A binder for this site on a GCN5-related N-acetyltransferase from Cellulomonas has to cover a largely helical surface of tryptophans, leucines and isoleucine while accommodating the arginines and aspartate among them. Nonpolar groups gain from being buried, whereas charges need water or a partner.

Target sequence: MAPGPAHRPAPVDRIEWIAAERVGEAADVLAAALADDPGFRHLFPDPRRRGRELRALYRLTLADTLRHGHVLATVQGRAITGVVAVYPPAAYPLTTARWWRLLSPLARLALRTRTHAPGLIRFGDATSAGVPGDAWYVEALGVSPEHQRLGRGRLLMEQVVALVDAAGGLGYLETTKPENVAYYRTLGYEPVREPLPLAPQGPFVHAMARARAAAPCEAARERLVV

Starting minibinder, 94 residues: MDLLEEAFDLALRGDLAAFRELIEIMLSQEKLSPMIKVVLAALIIYVRRRRKRRGGGGSSSDSEEMDRLYEQMKEILREDVGDEDVEDIFSVFD

Predicted complex (target, then binder):
């Protein structure tokens, strides 16, 4: 049996712009992908509830990203295998009305269940305050655990970088995984400030930016997915 | 000292006077983010509704002060979202 499409993930996986009816599936992928993220382990410390809490969070945030930004996915067959959410300049941070639409369902739930919401709110507020208004902000990136280490995260980020470079834009993202700093450097991102502690002993938020491209070259434009 | 964490604690404990005092301090800050405004609004609505349901009979001074805080919060949000949206926001918890 010859190795199948798994040894060359790009030809099998398509990159798609996600439609609203698939937000739930996309949120499930992000929640599973990010369940072990140090930031989310800190913010959602109960592992029995973390998956459900992350799914609820991403169902709301991806709906906002679809309205005001872009959600791209890698798709194998009909299944979403990876997701990236990106906001163009001026679309982040959210307005008061957008925050209300996002947070009021979660706030009602948190007050009834006595979930520790202040940490999540501090995290969201700190990340919102640090996002440059003129940047393309990668708010979330995740690949399903079953499909990791097959290049899907890189495929998504290469599409994001191509989109940002075609616009001559500044790229920006944050990660709480120190090992991801080296990975994002391979895409041209560099740290822009001291890591922000979420607690005295961590985890830390590493903010990274990618300098504007001068002008898109013909080859870069040919790589763009529309 | 994390003022937001203390605000949640006071709201859940029902310490009305301490809650009101803390929220007034937070609302006087010049650079309230949109996210923090929304969270404070939710806490104010929760405390006000809980008082009406559970005990109605607190001091009339405390009730009047909470009503003033509630109206103050509506005015702050009105600057961000306009009159119609403010009423929608504050009716959601009814």
């Amino acid at each position: 049996m010859a190795p199948g499409p798994a040894h060359r993930p790009a030809p099998v996986d398509r990159i798609e712009w996600i439609a609203a009816e698939r937000v739930g599936e996309a949120a499930d992928v992000l929640a599973a992908a990010l369940a072990d993220d140090p930031g989310f382990r800190h913010l959602f410390p109960d592992p029995r509830r973390r998956g459900r809490e992350l799914r609820a969070l991403y169902r709301l945030t991806l709906a906002d990203t679809l309205r005001h930004g872009h959600v791209l996915a890698t798709v194998q067959g009909r299944a979403i295998t990876g997701v990236v959410a990106v906001y163009p300049p001026a679309a982040y941070p959210l307005t008061t009305a957008r925050w209300w639409r996002l947070l009021s369902p979660l706030a009602r739930l948190a007050l009834r269940t006595r979930t520790h919401a202040p940490g999540l709110i501090r995290f969201g507020d700190a990340t919102s305050a640090g996002v440059p208004g003129d940047a393309w902000y990668v708010e979330a990136l995740g690949v399903s655990p079953e499909h990791q280490r097959l290049g899907r995260g890189r495929l998504l980020m290469e599409q994001v970088v191509a989109l940002v470079d075609a616009a001559g834009g500044l790229g920006y993202l944050e990660t709480t995984k120190p090992e991801n700093v080296a990975y994002y450097r391979t895409l041209g991102y560099e740290p822009v400030r001291e890591p922000l502690p979420l607690a005295p002993q961590g985890p830390f938020v590493h903010a990274m930016a990618r300098a504007r491209a001068a002008a898109p070259c013909e080859a870069a434009r040919e790589r763009l997915v529309v | 000292m994390d003022l937001l964490e203390e605000a949640f604690d006071l709201a859940l404990r029902g310490d009305l006077a301490a809650f009101r005092e803390l929220i007034e301090i937070m609302l006087s800050q010049e650079k309230l983010s949109p996210m923090i405004k929304v969270v404070l609004a939710a806490l104010i609505i929760y405390v006000r509704r809980r008082r009406k349901r559970r005990g109605g009979g607190g001091s009339s001074s405390d009730s009047e002060e909470m009503d003033r805080l509630y109206e103050q919060m509506k005015e702050i949000l009105r600057e961000d979202v306009g009159d119609e949206d403010v009423e929608d926001i504050f009716s959601v918890f009814d």

Every structure and binding effect here is computed by a predictive model, not measured.

Binder helix 3 runs along the site, helix 1 lies against target Ile121 and Arg122, and helices 4 and 5 meet target Thr96, Ala97 and Trp100. Throughout, residues numbered 96 or higher are the target's, and the rest are the binder's.

## Step 1: Ile36Thr

Ile36, in helix 3, rests against target Asp125. With threonine there, the modelled interface deteriorates. The binder can no longer be placed reliably, perhaps because the smaller, more polar side chain gives up nonpolar packing.

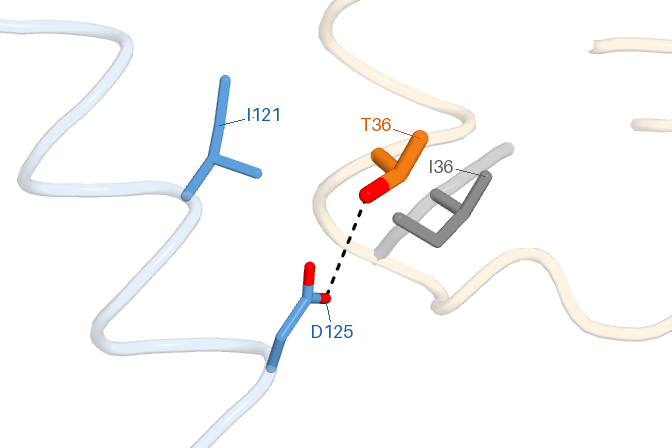
Ile36Thr beside target Ile121 and Asp125, with the old side chain gray, the new one orange and target residues blue. Each close-up shows one of several predicted models, with close polar atoms joined by dashes; some don't hold up in repeat predictions, and the text doesn't count them.

## Step 2: Ile36Leu

The same isoleucine beside Asp125 now becomes its isomer, leucine. Predicted binding is essentially unchanged, so Ile36 stays. Leucine only grazes Asp125, suggesting that nonpolar bulk matters more than that particular contact.

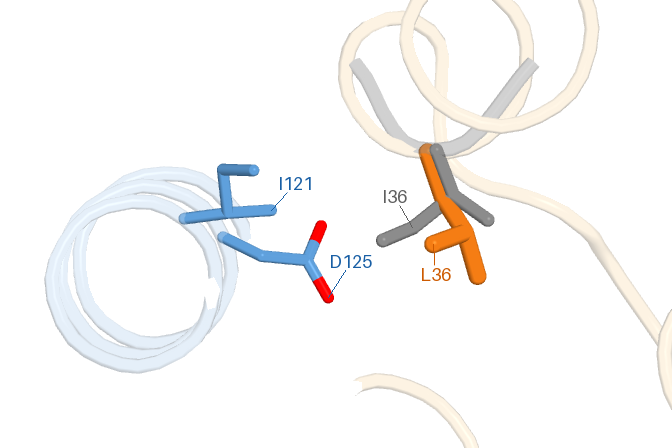
Ile36Leu beside target Ile121 and Asp125.

## Step 3: Asp2Gly

Asp2 in helix 1 forms a salt bridge with target Arg122. Replacing it with glycine leaves predicted binding about level, and the mutation is dropped. Gly2 has no lasting target contact, but Glu5 also pairs with Arg122, which may make the first bridge dispensable.

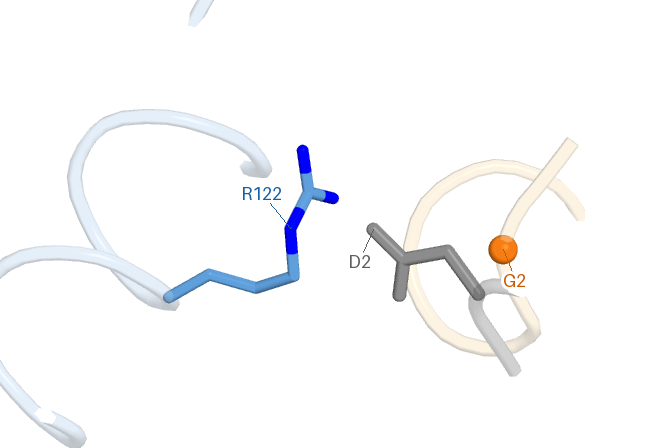
Asp2Gly with target Arg122.

## Step 4: Phe8Ile

Isoleucine replaces the helix 1 ring lying across target Ala117, Pro118 and Ile121. The modelled interface holds about steady, and Phe8 stays. Ile8 merely brushes Ile121, so the contacts do not explain this tolerance.

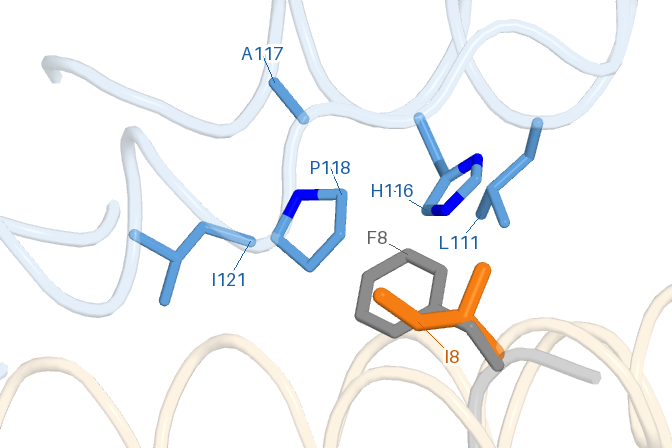
Phe8Ile near target Ala117, Pro118 and Ile121.

## Step 5: Val38Leu

Val38 in helix 3 nestles among target Thr96, Trp99 and Trp100. Leucine gives a comparable predicted binder and is not adopted. It keeps those partners, and gains elsewhere, including an Asp85 salt bridge to Arg101, may offset helix 1 losing touch with Ala117 and Pro118.

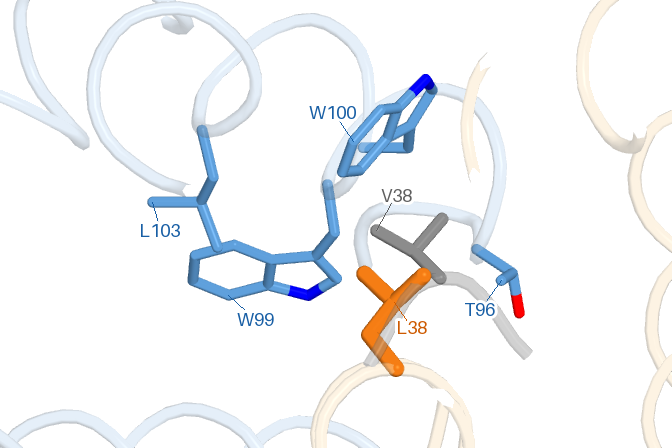
Val38Leu among target Thr96, Trp99, Trp100 and Leu103.

## Step 6: Arg50Glu

This mutation reverses a helix 3 charge that has no consistent target partner. Predicted binding hardly moves, and Arg50 stays. Binder Phe93 picks up Ser104, but Glu50 remains unengaged, probably too distant for its charge to matter.

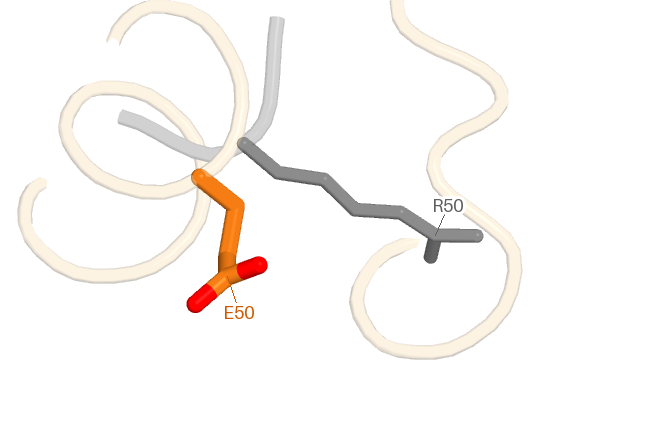
Arg50Glu, with no target residue near enough to show.

## Step 7: Val39Glu

Val39 in helix 3 sits against target Ile121. The glutamate variant is a poorer predicted binder, with no dependable bound arrangement. The likely cost is burying a carboxylate against hydrocarbon.

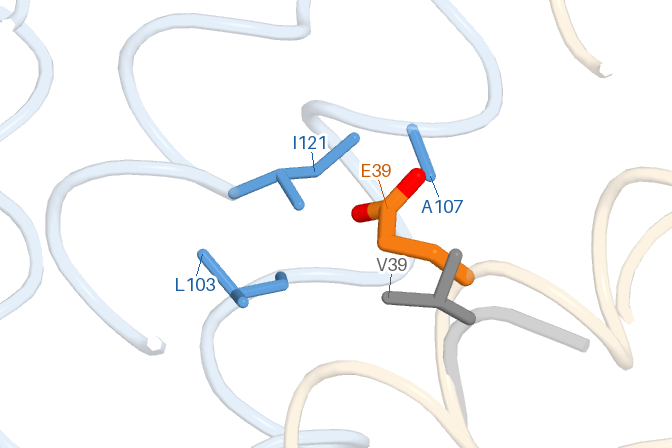
Val39Glu near target Leu103, Ala107 and Ile121.

## Step 8: Leu12Asp

Leu12 in helix 1 just reaches target Leu111. With aspartate, predicted binding is much the same, so leucine is retained. Asp12 forms a salt bridge with Arg114, which may only repay the cost of shedding water.

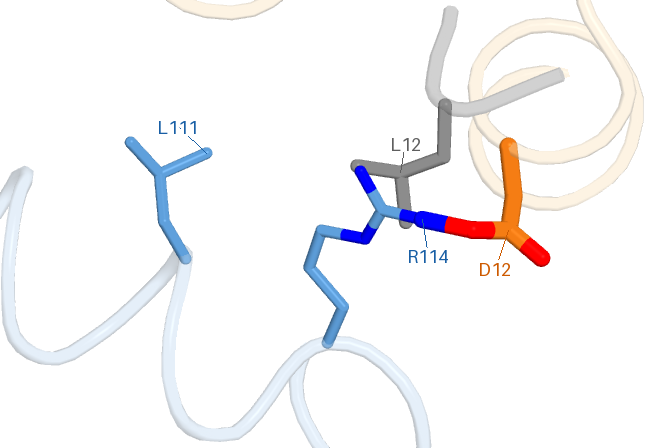
Leu12Asp with target Leu111 and Arg114.

## Step 9: Val38Tyr and Tyr46Ile

Two helix 3 residues change together: Val38, which touches Thr96, Trp99 and Trp100, and Tyr46, which touches Leu111. Predicted binding is reduced, and the binder's placement becomes uncertain. Tyrosine may crowd the tryptophans, or the ring at 46 may be missed; this step cannot separate the two.

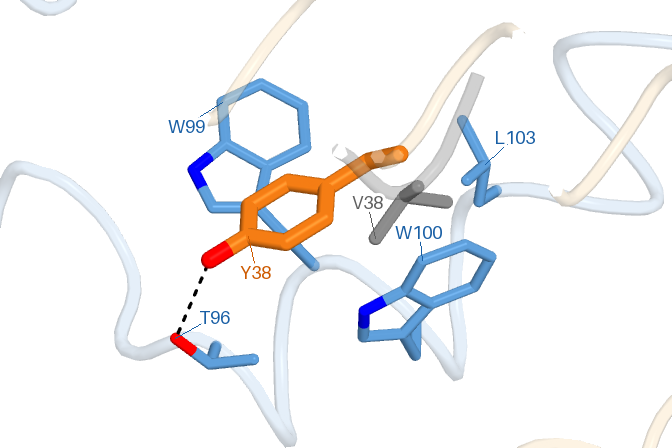
Val38Tyr among target Thr96, Trp99, Trp100 and Leu103.

## Step 10: Val92Pro

Val92, near the end of helix 5, leans on target Trp100. With proline the modelled interface improves, and this design replaces the starting one as the running best. Pro92 makes no persistent target contact, and Phe93 also leaves Trp100. Lost contacts do not explain a gain, though proline may reshape the helix end favorably.

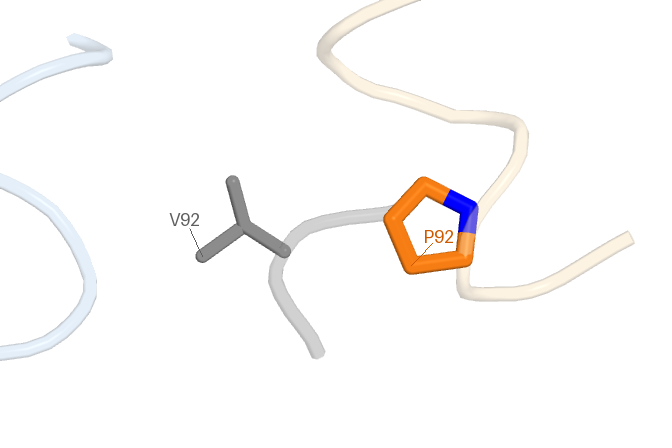
Val92Pro, with the old binder overlaid on the new pose and no target residue near enough to show.

## Step 11: Asp85Glu and Asp88Arg

In helix 5, Asp85 skims target Ala97, while Asp88 has no regular target partner. Mutating both gives a better predicted binder, and they join Pro92 in the running best. Glu85 lies against Ala97 and forms a salt bridge with Arg101, while Arg88 stays free of the target. Glutamate's longer reach is a plausible cause, but neither mutation is tested alone.

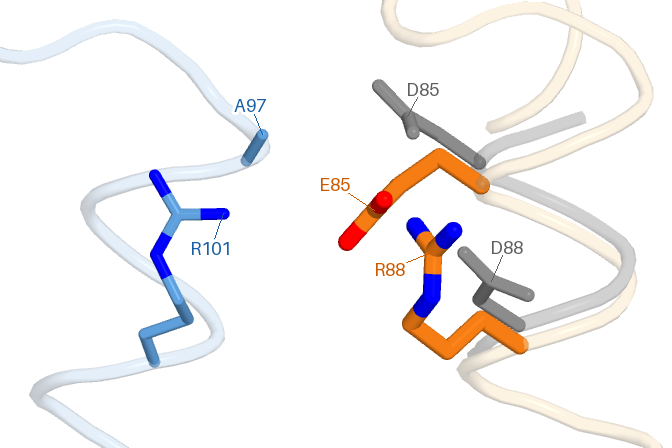
Asp85Glu and Asp88Arg with target Ala97 and Arg101.

## Step 12: Ala41Gly and Ile89Val

Ala41 in helix 3 lightly touches target Trp100, and Ile89 in helix 5 presses against it. When each loses a carbon, the modelled interface deteriorates sharply. Both contacts persist, and binder Leu77 and Phe90 even join them, so contacts alone give no explanation. Glycine may destabilize its helix, or valine may loosen the packing.

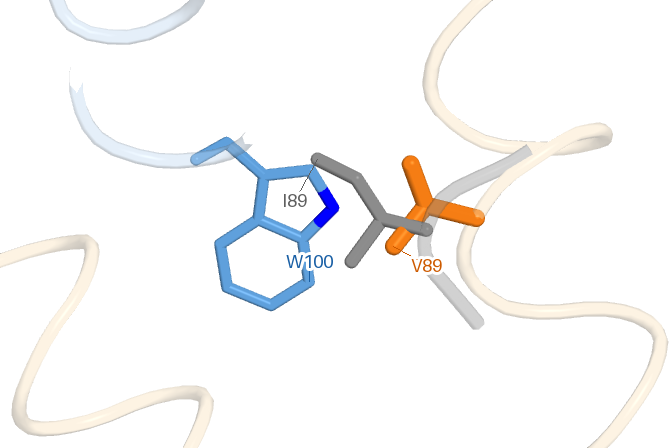
Ile89Val beside target Trp100.

## Step 13: Leu77Ala

Leu77 in helix 4 has only a glancing contact with target Thr96. On trimming it to alanine, predicted binding is greatly improved, and the mutation enters the running best.

The binder shifts on the target. Ala77 and Ala41 now pack against Trp100, Pro34 reaches Trp99, and Val38 reaches Leu106. In exchange, Ile36 leaves Asp125, and Thr96 loses its Val38 contact and its hydrogen bond from Asp80. The smaller side chain probably makes room for the indole of Trp100 to settle between the binder's helices.

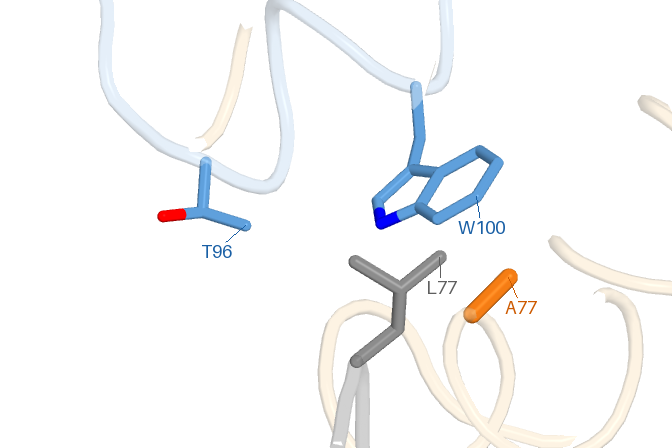
Leu77Ala with target Thr96 and Trp100.

## Step 14: Asp80Glu

Asp80 in helix 4 now touches Thr96 and Trp100, and hydrogen-bonds to the latter. Lengthening it to glutamate makes little difference to predicted binding, so aspartate stays. The same contacts form, suggesting that either carboxylate can reach.

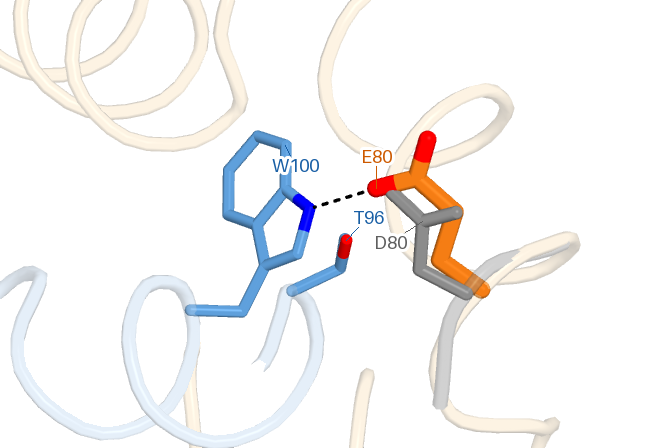
Asp80Glu with target Thr96 and Trp100.

## Step 15: Phe8Val

Phe8 still covers target Ala117, Pro118 and Ile121. Valine here makes a far poorer predicted binder. It retains only Pro118, and binder Ser33 and Met35 lose Asp125, although helix 3 gains contacts with Leu106, Ala110 and Leu111. Since isoleucine is tolerated in step 4, valine may be just too small, or the shifted binder may depend more on the ring.

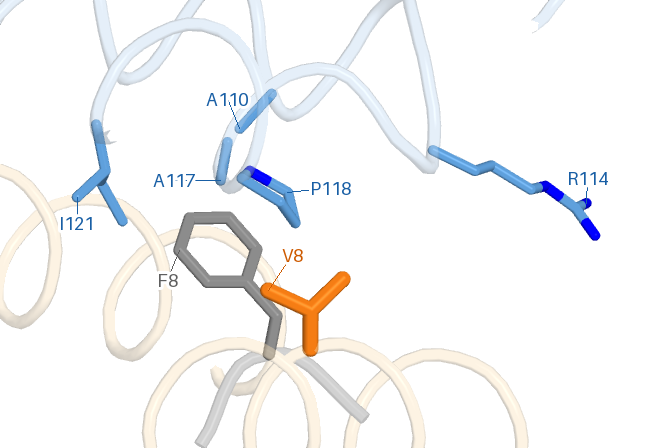
Phe8Val near target Ala117, Pro118 and Ile121.

## Step 16: Met73Ile and Val81Ile

In helix 4, Met73 grazes Trp100, and Val81 contacts Ala97 and Trp100. With isoleucine at both, predicted binding is effectively unchanged, and neither is kept. Ile81 holds the same partners and Ile73 meets Trp100 more fully, but Asp80 stops packing against it, so contact seems simply to be redistributed.

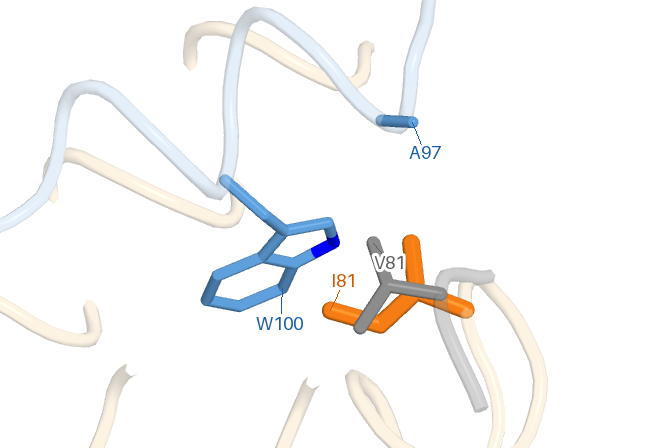
Val81Ile with target Ala97 and Trp100.

## Step 17: Ile89Phe

Ile89 now lies against target Trp100, Arg101 and Leu103. The modelled interface fares about equally with phenylalanine, and isoleucine remains. The ring keeps Trp100 and Arg101 but not Leu103, and the Glu85 salt bridge disappears. Either the ring compensates or that bridge contributes little in this pose.

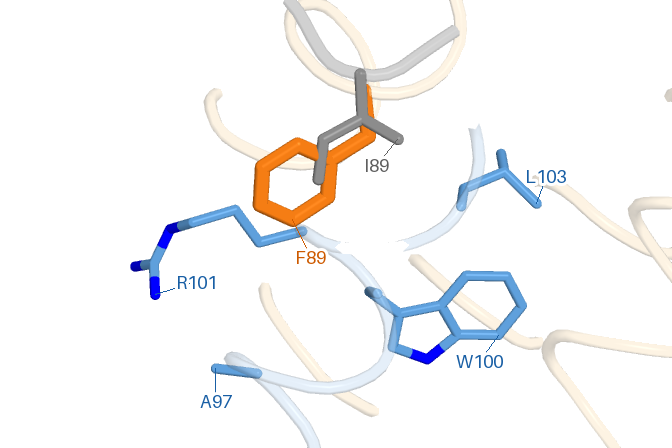
Ile89Phe among target Ala97, Trp100, Arg101 and Leu103.

## Step 18: Leu12Glu and Met73Glu

Glutamates replace Leu12, now brushing target Thr115, and Met73, at the fringe of Trp100. Predicted binding stays about level, and the running best stands. Glu12 forms a salt bridge with Arg114, and Glu73 remains marginal. Among other changes, Tyr46 hydrogen-bonds to Arg114 and Pro34 loses Trp99. Both mutated positions are probably exposed enough to tolerate charge.

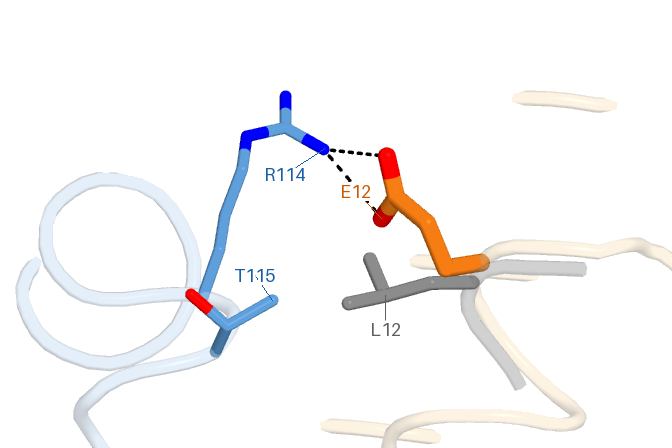
Leu12Glu with target Arg114 and Thr115.

## What this target wants

The overall best design comes from step 13. It carries Leu77Ala, Asp85Glu, Asp88Arg and Val92Pro, and is a far better predicted binder than the start, with a confidently modelled interface.

Final sequence: MDLLEEAFDLALRGDLAAFRELIEIMLSQEKLSPMIKVVLAALIIYVRRRRKRRGGGGSSSDSEEMDRLYEQMKEIAREDVGDEEVERIFSPFD

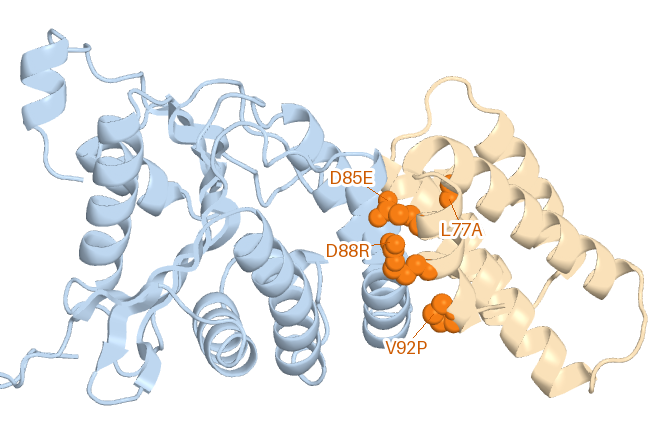
The final complex, with the target pale blue, the binder pale orange and side chains that differ from the start as orange spheres.

The predictions favor a mostly nonpolar pocket with room for target Trp100: alanine at binder positions 41 and 77, aliphatic residues at 38 and 81, and larger hydrophobes at 89 and 90. Either acidic residue at 80 supplies a hydrogen bond. Nearby, they favor Pro92 and the Glu85 and Arg88 combination.

Around target Ile121, the favored design presents nonpolar Leu4, Phe8, Met35 and Val39, flanked by Glu5 pairing with Arg122 and Ser33 with Asp125. Extra salt bridges to Arg114 bring no evident predicted gain.

The predictions argue against charge at 39, threonine at 36 and a residue as small as valine at 8. They also disfavor Val38Tyr with Tyr46Ile, and Ala41Gly with Ile89Val, though these are judged only as pairs.